# Reading a minibinder interface on elongation factor 1-beta

The target is elongation factor 1-beta from a TACK group archaeon, a nucleotide exchange factor used in protein synthesis. The binding site spans several beta strands, a neighboring helix and a loop bearing a phenylalanine. A 78-residue minibinder meets this surface with its N-terminal loop and its helices.

Target sequence: MGKIGMVFRAILDGERKAIDIVKELKEKLGGLEVEVADYREEPIGFGVSQLMIFLVGPDNEDVSDRVEQILGETKGISSFELDRISRI

Starting binder: SNADNNPRRVGRPMSRAELRRKLDENRDFLEELGREEGMTADEVARRFLAFGERLGSYRMVYALFQLLMEQHRRALAQ

Predicted starting complex, target first:
């Protein structure tokens, strides 16, 4: 029963608080058995922030694709990039 | 994977030189940002490049820069 860790970087546009974005992500990702293990917000200046999101879930390409779809549909996330992926 | 078609996922990696060129294509905006901070456009550009070096992704820094330009354009239209 393998698990996969994913670290995403996202640019937040300032329209929503990071805590509210993370709450929404936890709810949507919970249905995929993907846990938000941690997150860290770093203000970049100019009213915008970077959010690093640490995810743990099934080692399943369909699940990983759904995670990225959810990130791309989340209000408040302007852009994102997969920073790191590893098997646990 | 359908992840490659996600409009909010940033594109392929960008070099330091490419980021510098993209910033310089928008020198008027660099000057605007610098005026608020008491910095020249070149100093502002160097700060964005330094952030890209620290973050390890010049593409993400360009995504940030584009967001700031869009927010500025929206503010001027109000």
């Amino acid at each position: 029963m393998g698990k996969i860790g994913m670290v995403f970087r996202a640019i937040l546009d300032g329209e929503r608080k990071a805590i509210d974005i993370v709450k929404e992500l936890k709810e949507k990702l919970g249905g995929l058995e993907v846990e938000v293990a941690d997150y860290r917000e770093e203000p970049i200046g100019f009213g915008v922030s970077q959010l690093m999101i640490f995810l743990v879930g099934p080692d399943n390409e369909d699940v990983s694709d759904r995670v990225e779809q959810i990130l791309g549909e989340t209000k408040g996330i302007s852009s994102f990039e997969l920073d790191r992926i590893s098997r646990i | 994977s359908n992840a490659d078609n996600n409009p909010r996922r940033v594109g392929r990696p960008m070099s330091r030189a490419e980021l510098r060129r993209k910033l310089d294509e928008n020198r008027d905006f660099l000057e605007e940002l610098g005026r608020e901070e008491g910095m020249t456009a070149d100093e502002v550009a160097r700060r964005f490049l330094a952030f890209g070096e620290r973050l390890g992704s010049y593409r993400m820094v360009y995504a940030l820069f584009q967001l700031l330009m869009e927010q500025h354009r929206r503010a001027l239209a109000q």

All structures and binding effects here are computed, and none was measured experimentally. Each trial makes one change to the binder and is compared with the current lead, the best design up to that point. Only improvements are carried forward.

## 1. Arg8Glu

Arg8, in the binder's N-terminal loop, hydrogen-bonds to the backbone of target Gly72, Thr74 and Ile77, and pairs its own backbone with target Phe80. Glutamate here is predicted to be deleterious. It makes no lasting contact, and the binder shifts. A likely reason is that a carboxylate cannot donate hydrogen bonds to backbone carbonyls.

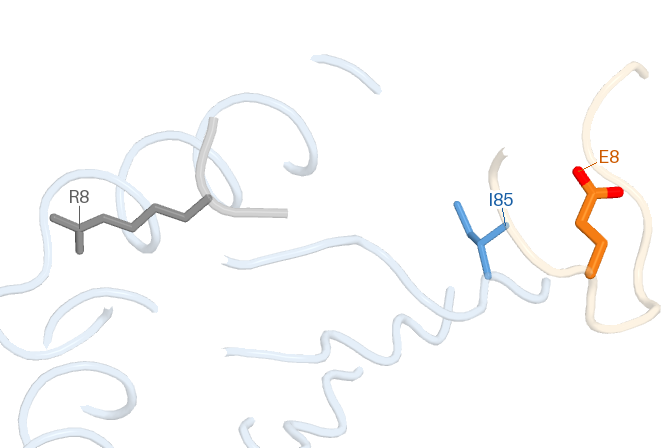
Arg8Glu near target Ile85, with the old binder overlaid on the new pose (old side chain gray, new one orange, target residues blue). Each close-up shows one of several predicted models, with close polar atoms joined by dashes; the description keeps to bonds found in a majority of the models.

## 2. Ser1Asn

The binder's first residue only grazes target Glu61 and Asp65. Changing it to asparagine is predicted to be neutral. Asn1 finds no stable partner, and there was probably little to lose.

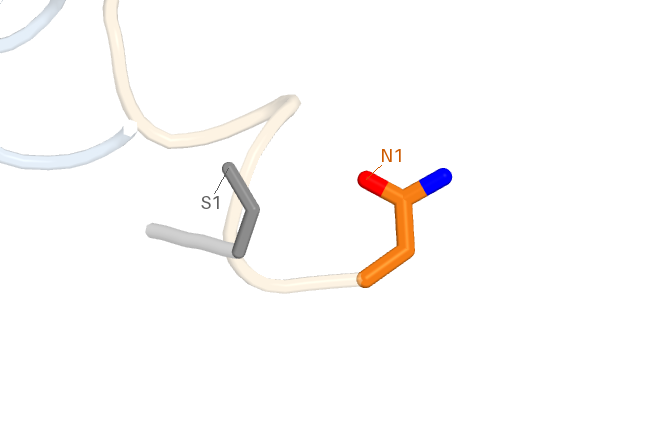
Ser1Asn, with the old binder overlaid on the new pose and no target residue close enough to draw.

## 3. Arg8Ile

Isoleucine replaces the arginine that reaches the backbone of target Gly72, Thr74 and Ile77. The change is expected to reduce affinity. Ile8 makes main-chain hydrogen bonds with target Ser78 and Phe80, and binder Asn6 and Pro7 gain contacts, but these apparently cannot make up for the lost side-chain hydrogen bonds.

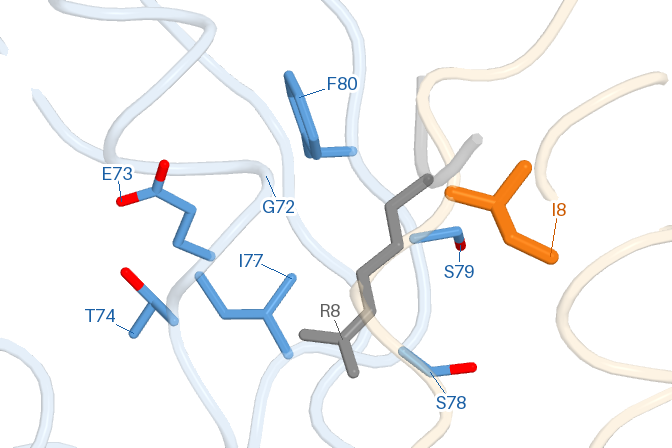
Arg8Ile among target Gly72, Thr74, Ile77, Ser78 and Phe80.

## 4. Arg54Tyr

Arg54, on binder helix 3, forms a salt bridge with target Glu42. With tyrosine in its place, the modelled interface deteriorates. Tyr54 still touches and hydrogen-bonds to Glu42, but a stiff, neutral ring may suit this acidic neighbor less than a flexible, positive side chain does.

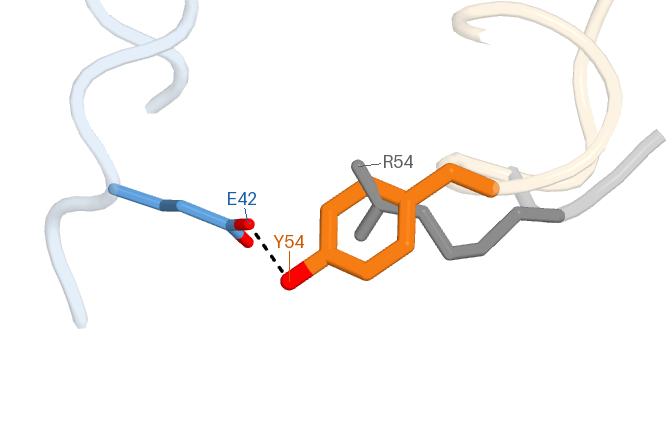
Arg54Tyr beside target Glu42.

## 5. Leu67Met

Leu67, on binder helix 4, rests against target Asp13, Val48 and Ser78. Methionine is predicted to be harmless, though no better. It keeps those contacts and adds target Ile11, which suggests that either nonpolar chain fills the space adequately.

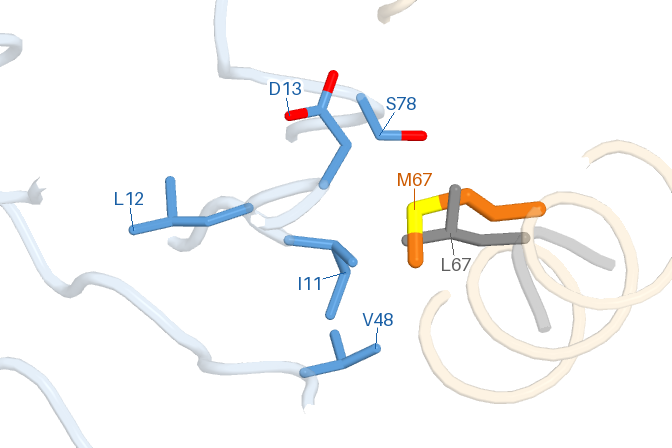
Leu67Met with target Ile11, Asp13, Val48 and Ser78.

## 6. Ala3Arg

Ala3, near the binder's N-terminus, has no consistent contact with the target. Arginine is expected to leave affinity about the same. It does not engage the target either, which probably explains the indifference.

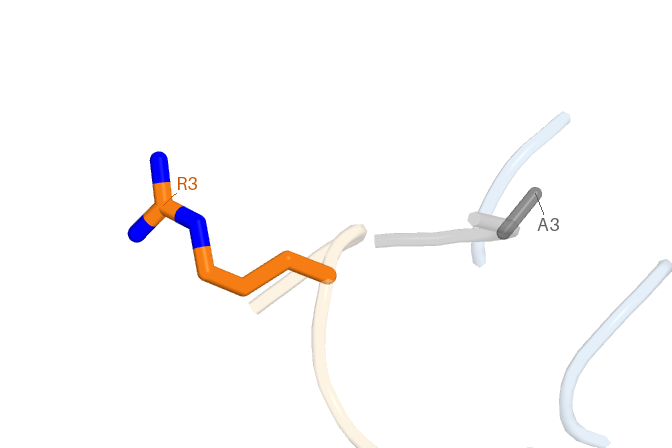
Ala3Arg, with the old binder overlaid on the new pose and no target residue within drawing range.

## 7. Leu67Phe

Phenylalanine puts a ring where binder Leu67 meets target Asp13, Val48 and Ser78. This is predicted to be harmful. The Ser78 contact disappears, and binder Gln71 loses its hydrogen bond to the Asp13 backbone. The ring may be too bulky to fit without disturbing its neighbor one helical turn away.

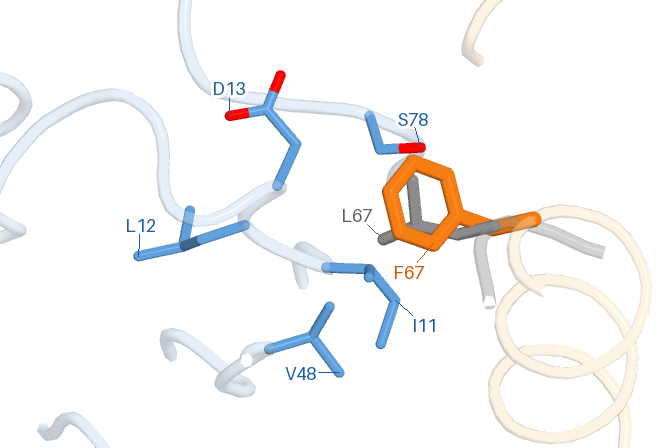
Leu67Phe with target Asp13, Val48 and Ser78.

## 8. Arg9Lys

Binder Arg9 lies against target Glu68 and Phe80 and forms a salt bridge with the glutamate. The change to lysine is predicted to be neutral. Lys9 reproduces these interactions, so either long, positive side chain seems to serve.

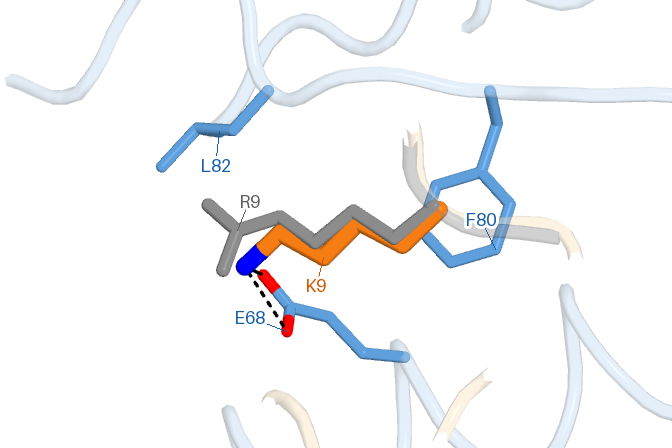
Binder Arg9Lys near target Glu68, Phe80 and Leu82.

## 9. Arg54Lys

Lysine replaces the binder arginine that pairs with target Glu42. The modelled interface is about as good as before. Lys54 holds no persistent contact, while binder Val10 gains one with target Phe80. The salt bridge itself therefore looks dispensable, and tyrosine's problem may have been its shape or lack of charge.

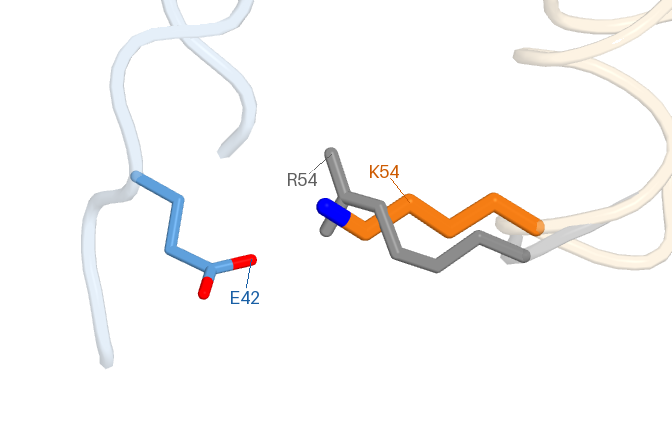
Arg54Lys beside target Glu42.

## 10. Arg8Lys

Lysine takes over from binder Arg8, which hydrogen-bonds to the backbone of target Gly72, Thr74 and Ile77. The change is predicted to be beneficial, and this variant becomes the current lead. Lys8 keeps those bonds and also nestles against Ile77, while binder Val10 picks up target Phe80. Its compact ammonium group may fit the carbonyls at the end of the target helix better than arginine's broad tip.

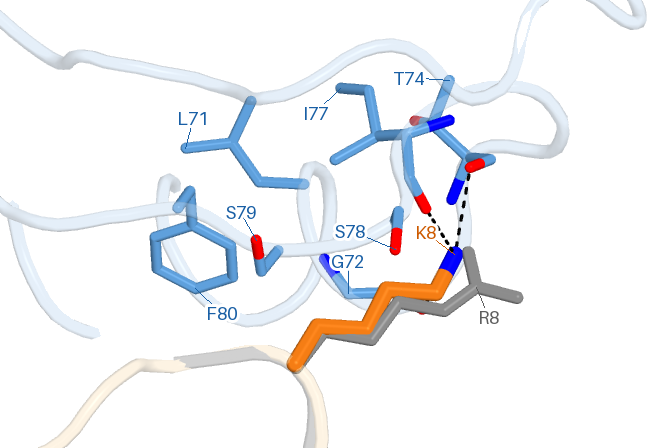
Arg8Lys among target Gly72, Thr74, Ile77, Ser78 and Phe80.

## 11. Leu67Tyr

In the current lead, Leu67 touches target Asp13 and Ser78. Tyrosine is expected to reduce affinity. It trades Ser78 for target Val48, and binder Gln71 again loses its bond to the Asp13 backbone. The resemblance to phenylalanine strengthens the inference that rings fit poorly here.

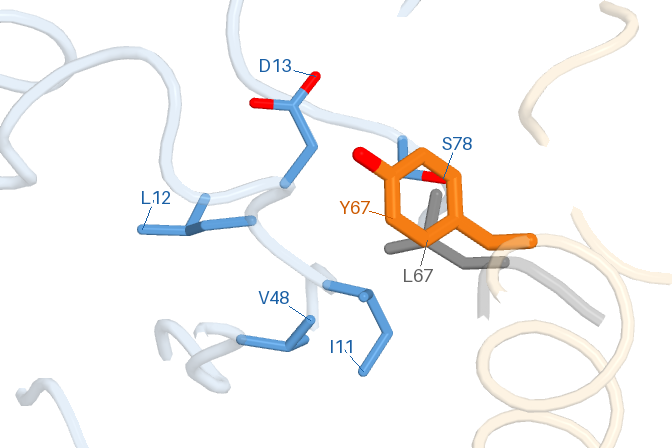
Leu67Tyr with target Asp13, Val48 and Ser78.

## 12. Lys8His

Histidine replaces binder Lys8 and its links to the backbone of target Gly72, Thr74 and Ile77. The modelled interface deteriorates. His8 bonds to target Gly72 and Ser78 but misses Thr74 and Ile77, and binder Leu55 loses touch with target Ile44. Shorter and usually uncharged, histidine probably cannot satisfy the same carbonyls.

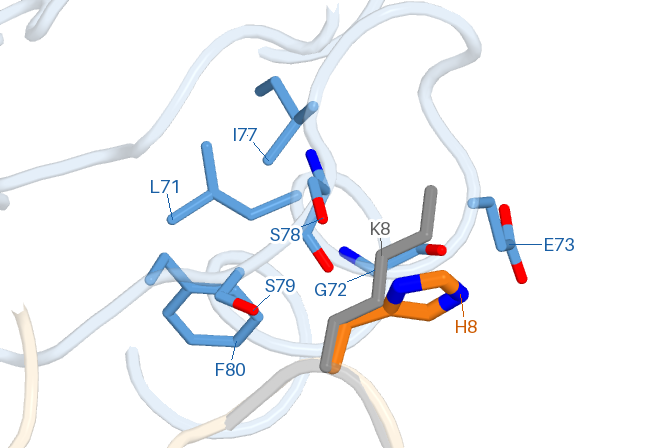
Lys8His among target Gly72, Ile77, Ser78 and Phe80.

## 13. Phe48Lys

Phe48, on binder helix 3, sits against target Phe46. Lysine here is predicted to be strongly deleterious. The binder can no longer be placed reliably on the target, so new contacts cannot be described. A charge in this nonpolar spot could disrupt the interface, the binder's own helix packing, or both.

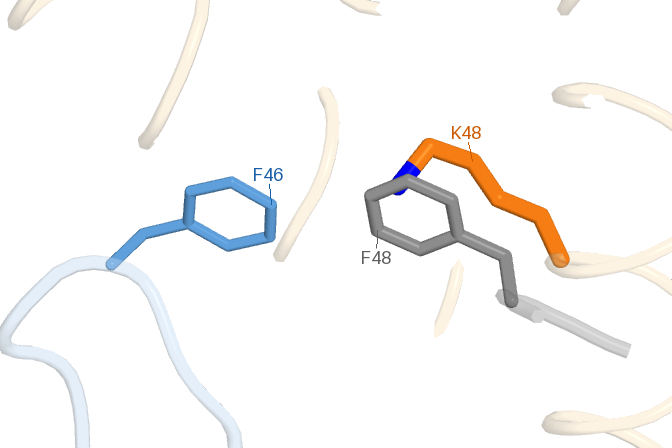
Phe48Lys with target Phe46.

## 14. Phe51Ile

One turn along the same helix, binder Phe51 leans on target Ile44. Isoleucine is expected to enhance affinity, and it joins Lys8 in the current lead. Ile51 contacts target Phe46 instead, binder Arg54 gains a hydrogen bond to the Ile44 backbone, and binder Leu67 touches target Val48. The smaller side chain may let this stretch of the target settle more snugly.

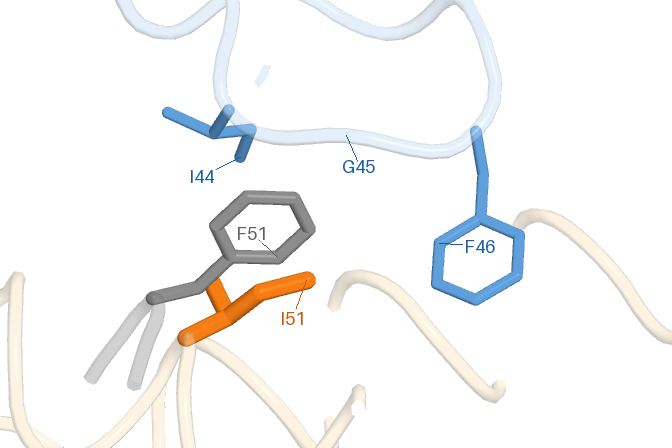
Phe51Ile beside target Ile44, Gly45 and Phe46.

## 15. Val10Lys

Binder Val10 pairs its backbone with target Phe80 and rests on Phe80 and Glu81. Lysine is predicted to be harmful. The backbone bond survives, but the packing moves to target Ser79. Valine's branched shape favors extended backbones and probably suits this strand-like pairing better.

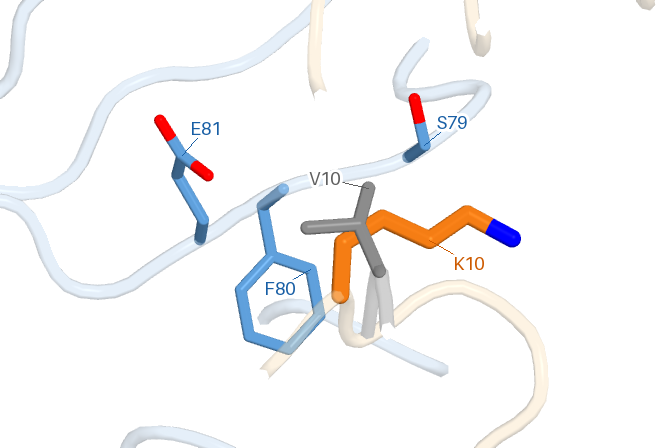
Val10Lys along target Ser79, Phe80 and Glu81.

## 16. Arg47Glu

Arg47, on binder helix 3, touches target Phe46, and glutamate reverses its charge. The modelled interface improves, so the change is kept. Glu47 still touches Phe46, now joined by binder Val44, and distant binder Ser1 hydrogen-bonds to target Asp65. Packing around the ring may be tighter, but the contacts do not show why the charge would matter.

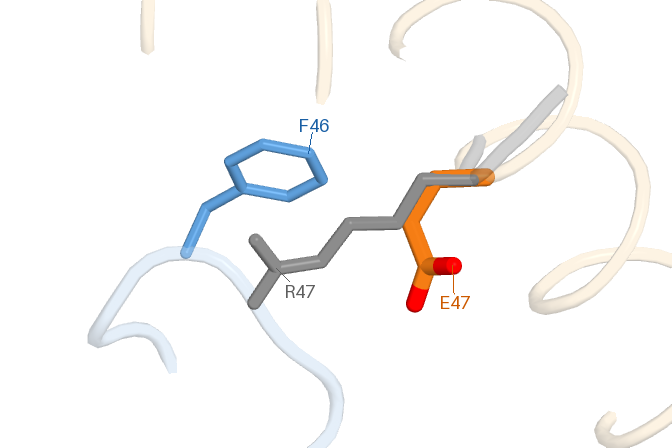
Arg47Glu beside target Phe46.

## 17. Met60Tyr

Met60, on binder helix 4, lies across target Arg9, Ala10, Ile11, Phe80 and Glu81. Tyrosine is predicted to be helpful and is retained. It stays against target Arg9, Ile11 and Glu81 and adds a hydrogen bond to target Gln50. Binder Leu33 and Leu64 gain contacts with target Phe46 and Ile44 respectively, while binder Leu67 loses target Val48. A ring with a polar tip plausibly matches this partly polar surface.

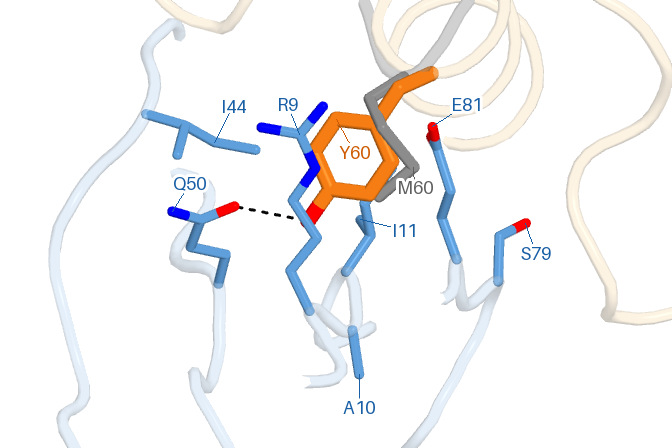
Met60Tyr with target Arg9, Ile11, Gln50 and Glu81.

## What this target wants from a binder

The best design of the series combines Arg8Lys, Arg47Glu, Phe51Ile and Met60Tyr. It is predicted to be far better than the start, and its interface is modelled with confidence.

Final binder: SNADNNPKRVGRPMSRAELRRKLDENRDFLEELGREEGMTADEVAREFLAIGERLGSYRYVYALFQLLMEQHRRALAQ

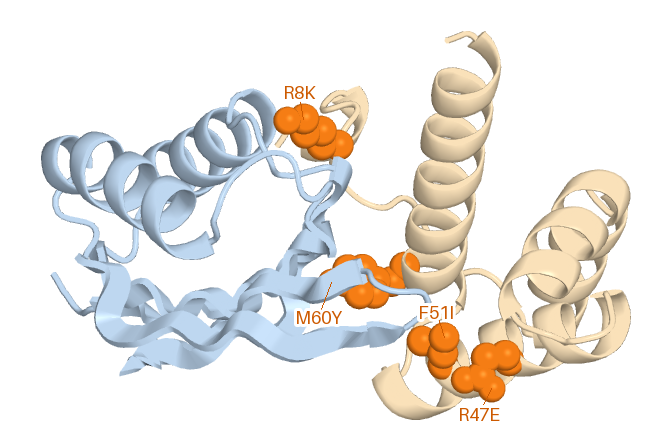
The final complex, with the target pale blue, the binder pale orange and side chains that differ from the start as orange spheres.

In the binder's N-terminal loop, the predictions favor backbone pairing with target Phe80 and a long, positive hydrogen-bond donor at position 8. Lysine does best there, followed by arginine. Either of those serves at position 9, opposite target Glu68, while position 10 prefers valine to lysine.

Around target Phe46, they favor a largely nonpolar cradle that includes binder Phe48 and Ile51, with glutamate preferred over arginine at 47. Position 54 accepts arginine or lysine. On helix 4, they favor tyrosine at 60, able to both pack and hydrogen-bond, and leucine or methionine at 67, which leave binder Gln71 bonded to target Asp13.

The predictions argue most strongly against lysine at binder position 48. They also disfavor glutamate, isoleucine or histidine at 8, tyrosine at 54, and aromatic rings at 67. The changes tried at positions 1 and 3 make little difference.